# Minibinder mutations against a putative restriction endonuclease domain

Target, a putative restriction endonuclease domain-containing protein from Pseudomonadota: MRWAELCNDPLLRDLPGKVELNAYGTIELSPASTRHARLQAAIAQAFFQLPGGAAMTECAIVTQDGVRVPDVAWASPAFIARHGDSTPLPQAPEICVEVRSPSNTDEEMAMKTRAYLAAGAVEVWIVSEAGALQVFDADSEQPASRYGVRLALPAAAPR

Starting minibinder, 65 residues: MERKLRMDIDDNGNIELTFRFGNGEIRKIIIKIDPDYSPEEREEVYELARSIIRLFLEAFERENQ

Modelled complex:
Amino acid sequence: MRWAELCNDPLLRDLPGKVELNAYGTIELSPASTRHARLQAAIAQAFFQLPGGAAMTECAIVTQDGVRVPDVAWASPAFIARHGDSTPLPQAPEICVEVRSPSNTDEEMAMKTRAYLAAGAVEVWIVSEAGALQVFDADSEQPASRYGVRLALPAAAPR
Amino acid sequence: MERKLRMDIDDNGNIELTFRFGNGEIRKIIIKIDPDYSPEEREEVYELARSIIRLFLEAFERENQ
């Protein structure tokens, strides 16, 4: 299945939760918790510290492992000038962020990290629900982001 | 009755929905289930799966008529 076909299908276009296509063309639907949503919003807000560019949620990216949708992304002004409103994006924005939920396996997170980096991301961030941050670039995991963004993540609340 | 849909649990414990259309096209939807979900949270995901099935069944009926 192709992304445009999914977006234009009246049965599929309004599926709730995050929608992705895997490498086999299977639709993957990920319902999100309120905790996950609050973390995504906090990260998107933190990207306003960066000079210019755009923070995005739900941007679809063509990757070697299907059409993948980072929970949060940041794109530089140069990236936006090149790709505009293309859907899906033909390359990954400079920062791609995944908020890891318990439904995400280690293998899935590693695959997405490789997929975003291979699609052109400079950094991939994995953020746990506890608020721990891991930063990966094309070489390896890094002790900190080169972008200098400070995260102030909301504390966990009772469920 | 022609088999137009199937629901399975995959190796990761997620719900897999398989729909077969009259033109032979097959579509799959994987609905992720957090392994730490309470029974109530898990039931909400099953309700989502059932609502998707209902929408597809209604669409299949329209195609036949």
């Amino acid at each position: 299945m192709r992304w445009a076909e999914l977006c234009n299908d009246p049965l599929l276009r309004d599926l709730p939760g995050k929608v992705e296509l895997n490498a086999y063309g299977t639709i993957e639907l990920s319902p999100a918790s309120t905790r996950h949503a609050r973390l995504q919003a906090a990260i998107a807000q933190a990207f306003f510290q960066l000079p210019g560019g755009a923070a995005m949620t739900e941007c679809a990216i063509v990757t070697q492992d299907g059409v993948r949708v980072p929970d949060v992304a940041w794109a530089s002004p140069a990236f936006i000038a090149r790709h505009g409103d293309s859907t899906p994006l033909p390359q990954a924005p400079e920062i791609c962020v995944e908020v890891r939920s318990p439904s995400n396996t280690d293998e899935e997170m590693a695959m997405k990290t490789r997929a975003y980096l291979a699609a052109g991301a400079v950094e991939v961030w994995i953020v746990s629900e506890a608020g721990a941050l891991q930063v990966f670039d094309a070489d390896s995991e890094q002790p900190a982001s080169r972008y200098g963004v400070r995260l102030a993540l909301p504390a966990a609340a009772p469920r | 009755m022609e088999r137009k849909l199937r629901m399975d649990i995959d190796d990761n414990g997620n719900i897999e929905l398989t729909f077969r259309f009259g033109n032979g096209e097959i579509r799959k939807i994987i609905i992720k289930i957090d392994p730490d979900y309470s029974p109530e949270e898990r039931e909400e995901v099953y309700e989502l799966a059932r609502s998707i099935i209902r929408l597809f069944l209604e669409a299949f009926e329209r195609e036949n008529q």

## The site

The binder's third strand paired with the target strand running from Thr26 to Ser30. Its first helix covered target Leu11, Leu12, Leu15 and Pro16, and the intervening binder loop reached target Pro102 and Ser103.

All structures and binding effects here, however plausible, are computed rather than measured. Each variant was compared with the parent sequence, meaning the best design up to that point. Mutations always refer to the binder.

## E25D/R27G/I30R

This variant was predicted to impair binding. Binder Arg27 had touched target Met1 and formed a salt bridge with Asp9, while binder Ile30 had rested against target Thr26 within the paired strands. Glycine removes that bridge and favors strands poorly, but the variant could not be placed reliably, so the cause remained uncertain.

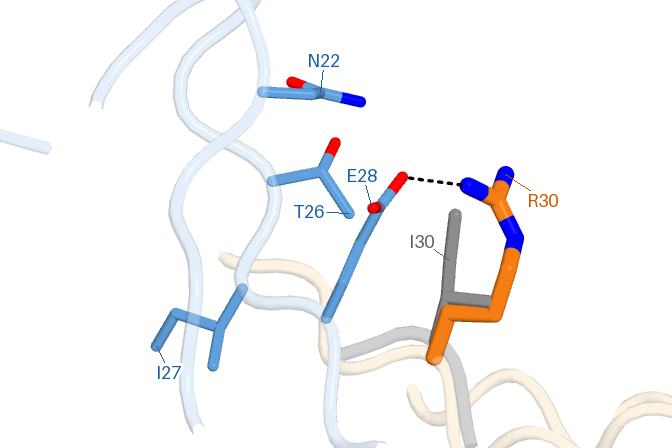
I30R beside target Asn22, Thr26, Ile27 and Glu28, with the old side chain gray, the new one orange and target residues blue. Throughout, dashed lines are the polar contacts of just the one model drawn; the text counts only contacts that most of the models share.

## I30F/D34G/P35E

These mutations were expected to reduce affinity sharply, and no dependable complex emerged. Binder Asp34 had met target Pro102, and binder Pro35 both Pro102 and Ser103. Adding glycine and removing proline may have loosened the loop, while phenylalanine may have fitted the strand poorly.

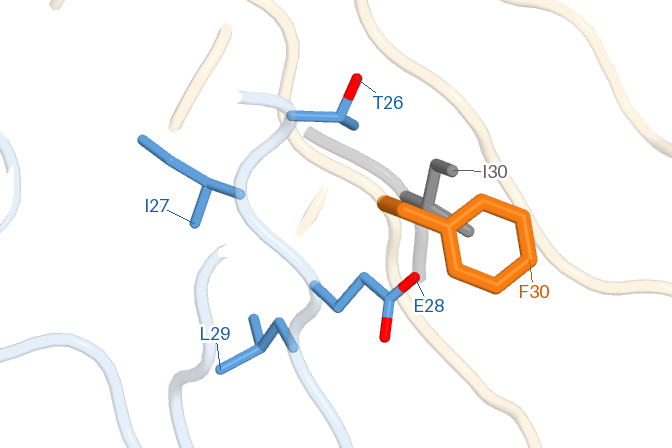
I30F with target Thr26, Ile27, Glu28 and Leu29.

## I33V/D36Y

Predicted binding was essentially unchanged with I33V/D36Y. In the binder loop, Val33 only grazed target Ser103, as isoleucine had. Tyr36 lay more fully against target Pro102 than aspartate had, but this ring contact brought no evident net benefit.

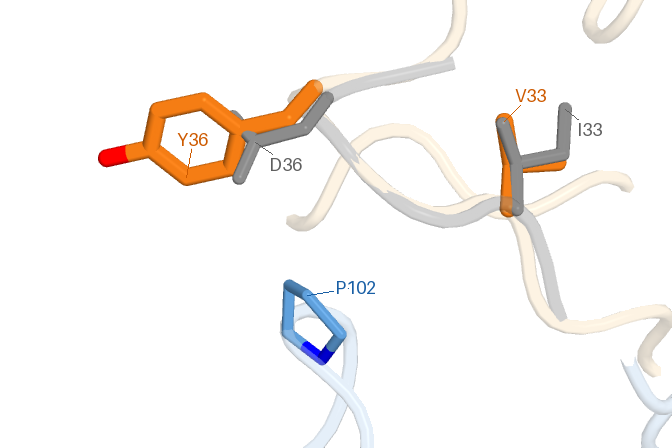
D36Y and I33V, shown with target Pro102.

## K28W/I31F/K32W

Together these were predicted to impair binding severely. Binder Lys28 and Lys32 had made backbone hydrogen bonds to target Ile27 and Leu29, respectively, and Lys32 a salt bridge to Glu108. Binder Ile31 had fitted against target Leu29 and Pro31. The bulky rings may have disturbed strand pairing, though the variant's position was too uncertain to tell.

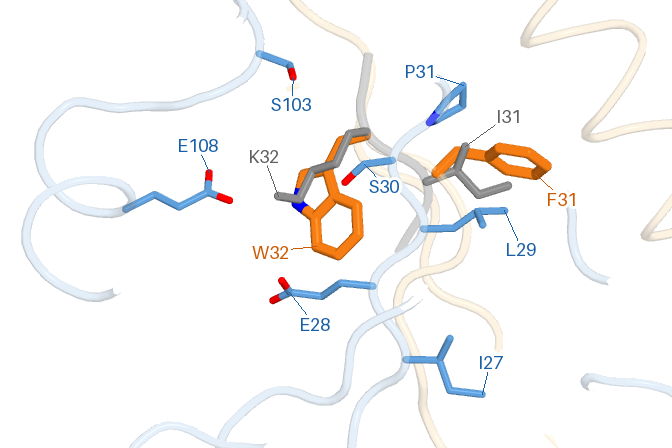
K32W and I31F, overlaid on the parent's pose, with target Ile27 through Pro31, Ser103 and Glu108.

## K28Q/L48A/F56Y

Affinity was expected to fall with this combination, which yielded no trustworthy binding mode. On the binder helix, Leu48 had covered target Pro16, and Phe56 target Leu11 and Leu12. Shortening the former and adding a hydroxyl to the latter plausibly weakened this hydrophobic face, although the strand mutation could also have contributed.

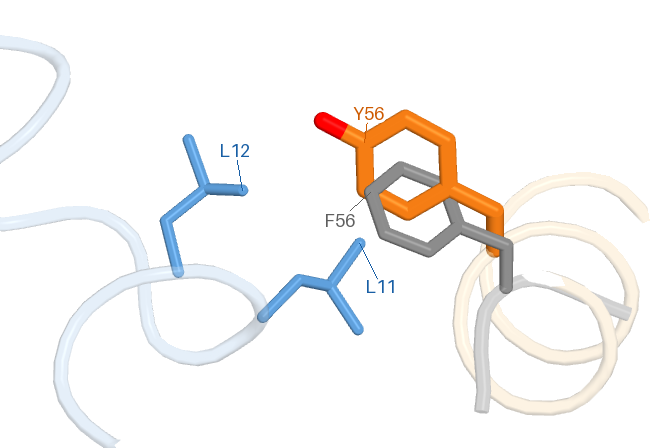
F56Y beside target Leu11 and Leu12.

## I29T/I30M/L48F

A large loss of affinity was predicted for I29T/I30M/L48F. The replaced binder residues had touched target Ile27, Thr26 and Pro16, respectively. Isoleucine suits a buried strand because it is both nonpolar and β-branched; threonine gives up the first property and methionine the second. With no reliable complex, that explanation remained tentative.

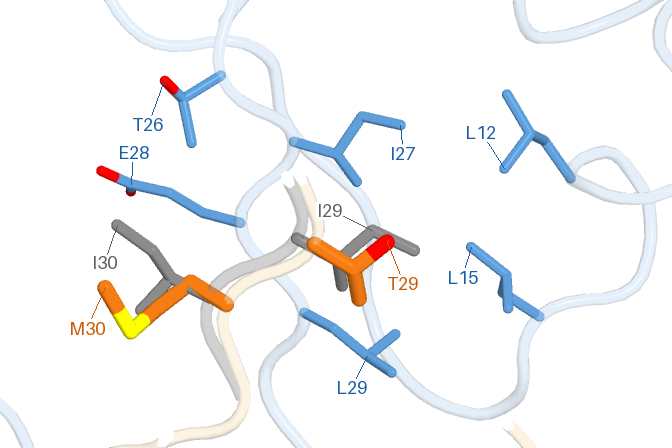
I30M and I29T, overlaid on the parent's pose, with target Leu12, Leu15 and Thr26 through Leu29.

## R27Y/Y37F/L55R

This variant was expected to enhance affinity greatly and became the parent sequence. Binder Tyr27 traded arginine's salt bridge for a hydrogen bond to target Asp9, and lay against Met1, Asp9, Leu11 and Leu12. Where binder Leu55 had merely brushed target Leu11, Arg55 rested against it and hydrogen-bonded to the backbone of Leu11 and Arg13. Both new side chains combine a nonpolar surface with a hydrogen-bond donor, which probably suited this loop's leucines and exposed oxygens.

Binder Phe37 stayed peripheral. Binder Asp36 gained contact with target Pro102 and a backbone hydrogen bond with Arg159. Meanwhile, binder Phe56 lost target Leu12, and binder Asp34 approached the like-charged target Glu129. No mutation's share of the gain was isolated.

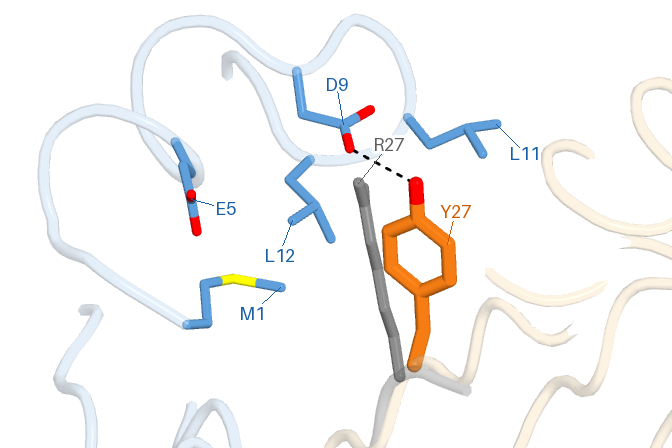
R27Y with target Met1, Glu5, Asp9, Leu11 and Leu12.

## E41M/R55M

Binding was predicted to be strongly impaired by E41M/R55M. Binder Met55 still touched target Leu11 but could not reproduce arginine's hydrogen bonds to the backbone, a likely source of the loss. Position 41 remained marginal. Binder Tyr27 also lost target Leu11, and binder Asp36 its bond with target Arg159.

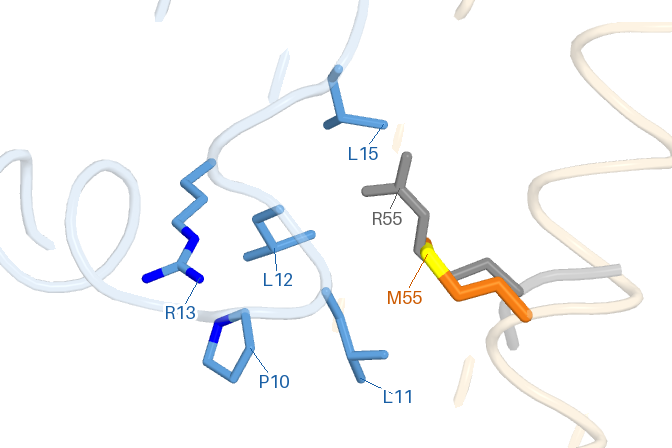
R55M with target Pro10, Leu11, Leu12, Arg13 and Leu15.

## F21D/I33R

This pair was expected to reduce affinity. Binder Phe21, on the second strand, had contacted target Leu11, whereas the short, charged aspartate did not. Binder Tyr27 lost target Asp9 and Leu11, suggesting a wider disturbance of that patch. Binder Arg33, like isoleucine, only skimmed target Ser103.

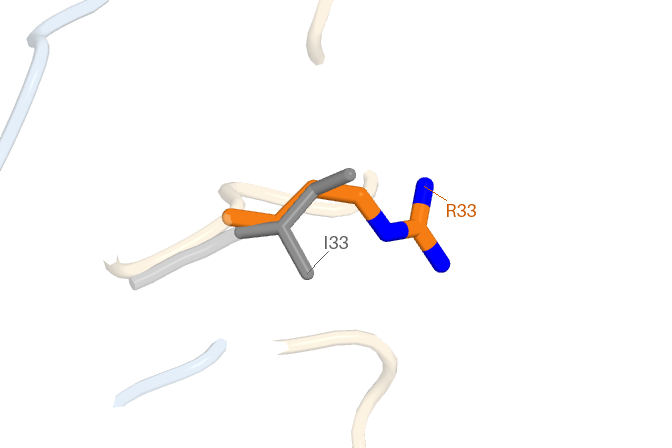
I33R, with no target residue near enough to be drawn.

## F21G/A59W

The prediction for F21G/A59W was impaired binding. Glycine removed binder Phe21's contact with target Leu11, which binder Trp59 touched just as alanine had. Binder Tyr27 again lost target Asp9 and Leu11. New contacts from binder Phe19 and Ile29 to target Leu12 and Leu15, respectively, apparently did not compensate.

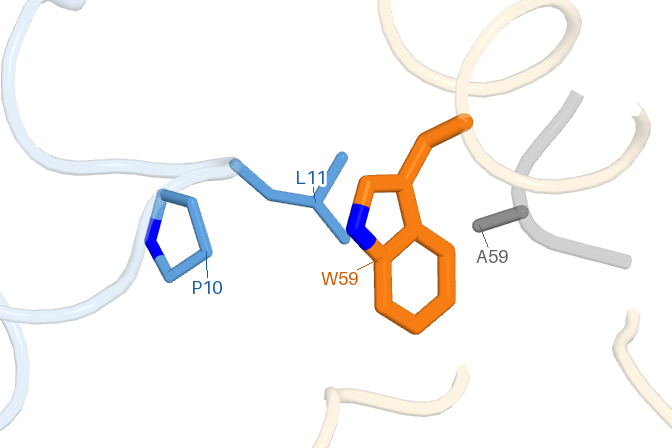
A59W beside target Pro10 and Leu11.

## R55Q/A59V

A steep reduction in affinity was expected here. Binder Gln55 is polar but shorter than arginine and uncharged; it made no hydrogen bonds to the target backbone and scarcely reached Leu11. Binder Val59 kept contact with that leucine, while Tyr27 no longer lay against it or target Asp9. As with methionine, losing arginine's bonds seemed the likeliest cause.

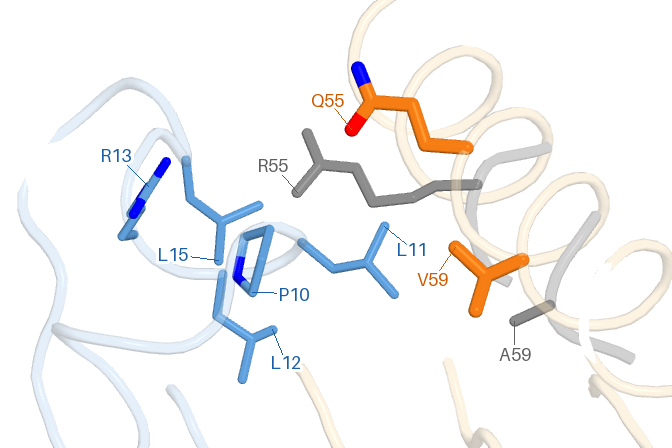
R55Q and A59V with target Pro10, Leu11, Leu12, Arg13 and Leu15.

## E41R/F56W

These mutations were predicted to impair binding. Binder Trp56 reached target Leu12 as well as Leu11, but binder Tyr27 lost Leu11 and its hydrogen bond to target Asp9. The larger ring may have rearranged the patch. Binder Arg41 gave up glutamate's faint contacts with target Ser33 and Arg159, and now matched the latter's charge.

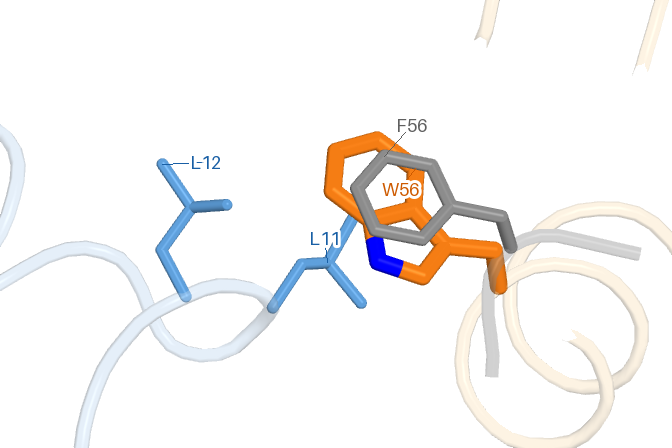
F56W beside target Leu11 and Leu12.

## E41A/F56I

Reduced affinity was also expected for E41A/F56I. Binder Ala41 made no lasting target contact. Binder Ile56 retained target Leu11, and binder Phe19 joined it there, yet Tyr27 again lost target Asp9 and Leu11. Phenylalanine's shape may therefore matter at position 56, although both variants that replaced it in this parent also removed Glu41.

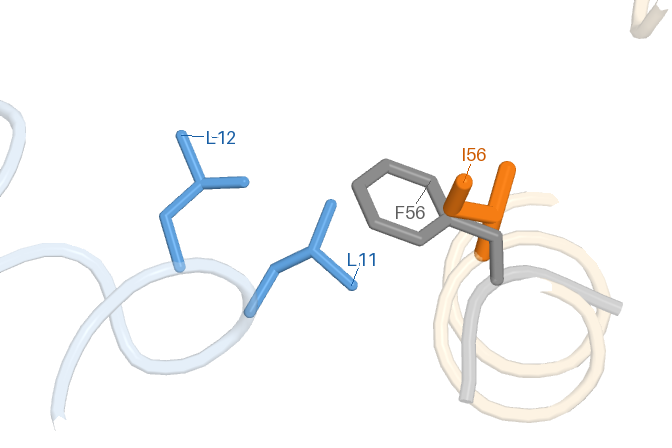
F56I beside target Leu11 and Leu12.

## I33L/P35M/A59V

This variant was predicted to impair binding. Binder Met35 met target Ser103 more loosely than proline had, perhaps because the loop was less rigid, while binder Leu33 stayed marginal. Binder Val59 retained target Leu11, but Tyr27 lost it. Since A59V appeared here with a smaller loss than in R55Q/A59V, the comparison pointed further toward Arg55.

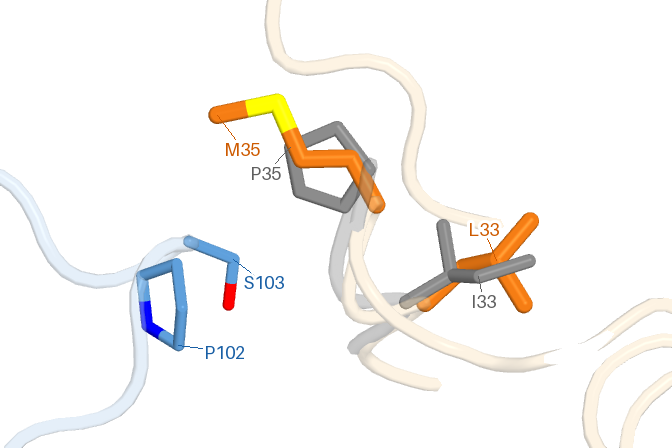
P35M and I33L with target Pro102 and Ser103.

## Y27L/D34V/D36Y

Affinity was expected to decline with Y27L/D34V/D36Y. Binder Leu27 touched target Leu12 and Ile27 but gave up Met1, Leu11 and the hydrogen bond to Asp9. Binder Val34 removed the like-charge approach to target Glu129, and binder Tyr36 hydrogen-bonded to that glutamate in place of aspartate's bond with target Arg159. Losing Tyr27 probably outweighed any benefit in the loop.

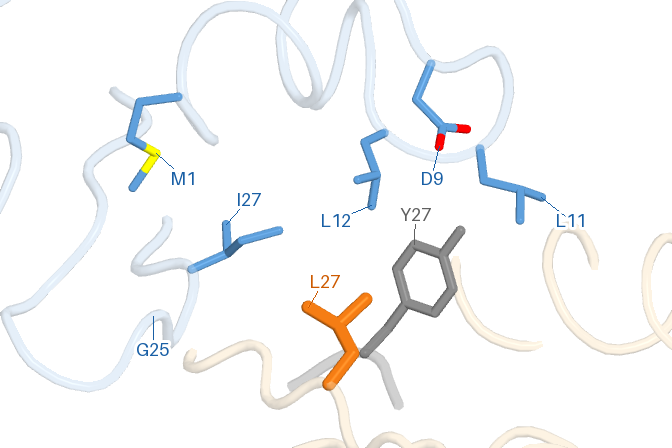
Y27L with target Met1, Asp9, Leu11, Leu12, Gly25 and Ile27.

## M7I/K32Y

M7I/K32Y was predicted to improve binding and was carried forward. Binder Tyr32 kept the backbone bond to target Leu29 but exchanged lysine's Ser30 contact and Glu108 salt bridge for packing and a hydrogen bond with target Glu28. Tyrosine can both cover a glutamate's carbon chain and donate to its carboxylate, which may explain the gain. Binder Phe56 also regained target Leu12. Binder position 7 made no lasting target contact before or after, though an indirect effect remained possible.

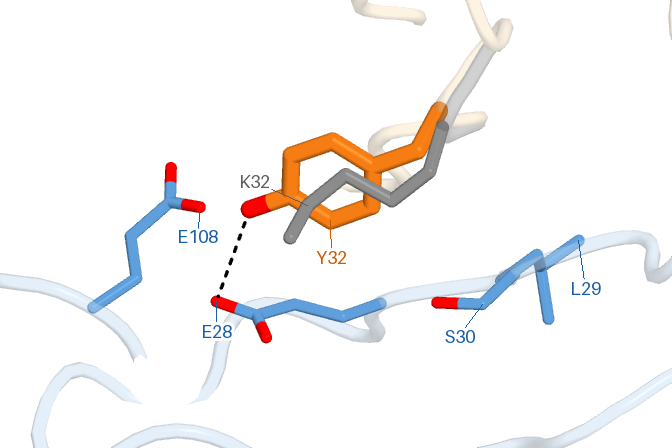
K32Y with target Glu28, Leu29, Ser30 and Glu108.

## Final design

The best design combined R27Y/Y37F/L55R with M7I/K32Y. It had a confidently modelled interface and was expected to enhance affinity greatly over the start.

Final sequence: MERKLRIDIDDNGNIELTFRFGNGEIYKIIIYIDPDFSPEEREEVYELARSIIRRFLEAFERENQ

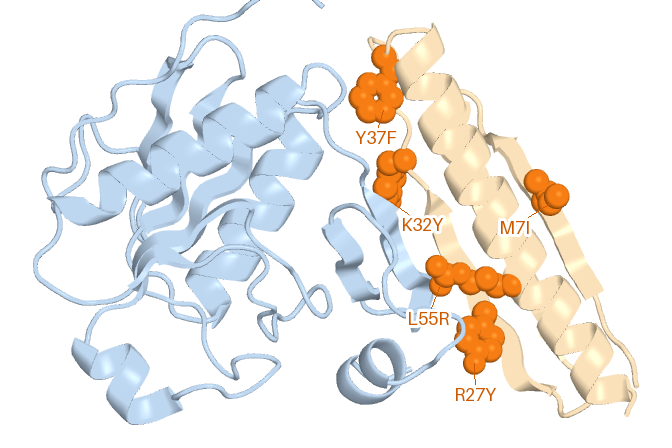
The final complex, with the target pale blue, the binder pale orange and side chains differing from the start as orange spheres.

## What the target wants from a binder

The predictions favored a binder strand paired with target Ile27 and Leu29, with isoleucines retained at binder positions 29 to 31. Tyrosines at binder positions 27 and 32 supplied both packing and hydrogen bonds, to target Asp9 and Glu28 respectively.

Around target Leu11, they favored arginine at binder position 55 to reach the loop backbone, surrounded by binder Phe21, Phe56 and a small Ala59. Binder Leu48 and Ile52 covered target Pro16 and Leu15. At the other end, binder Pro35 and Asp36 met target Ser103 and Pro102, and binder Glu41 formed a salt bridge with target Arg159.

Because mutations came in groups, these preferences are inferences. The predictions argued against loading the paired strand with bulky rings, replacing Arg55 or Pro35, stripping Phe21, or adding hydrophobic contact at the expense of Tyr27's hold on target Asp9 and Leu11.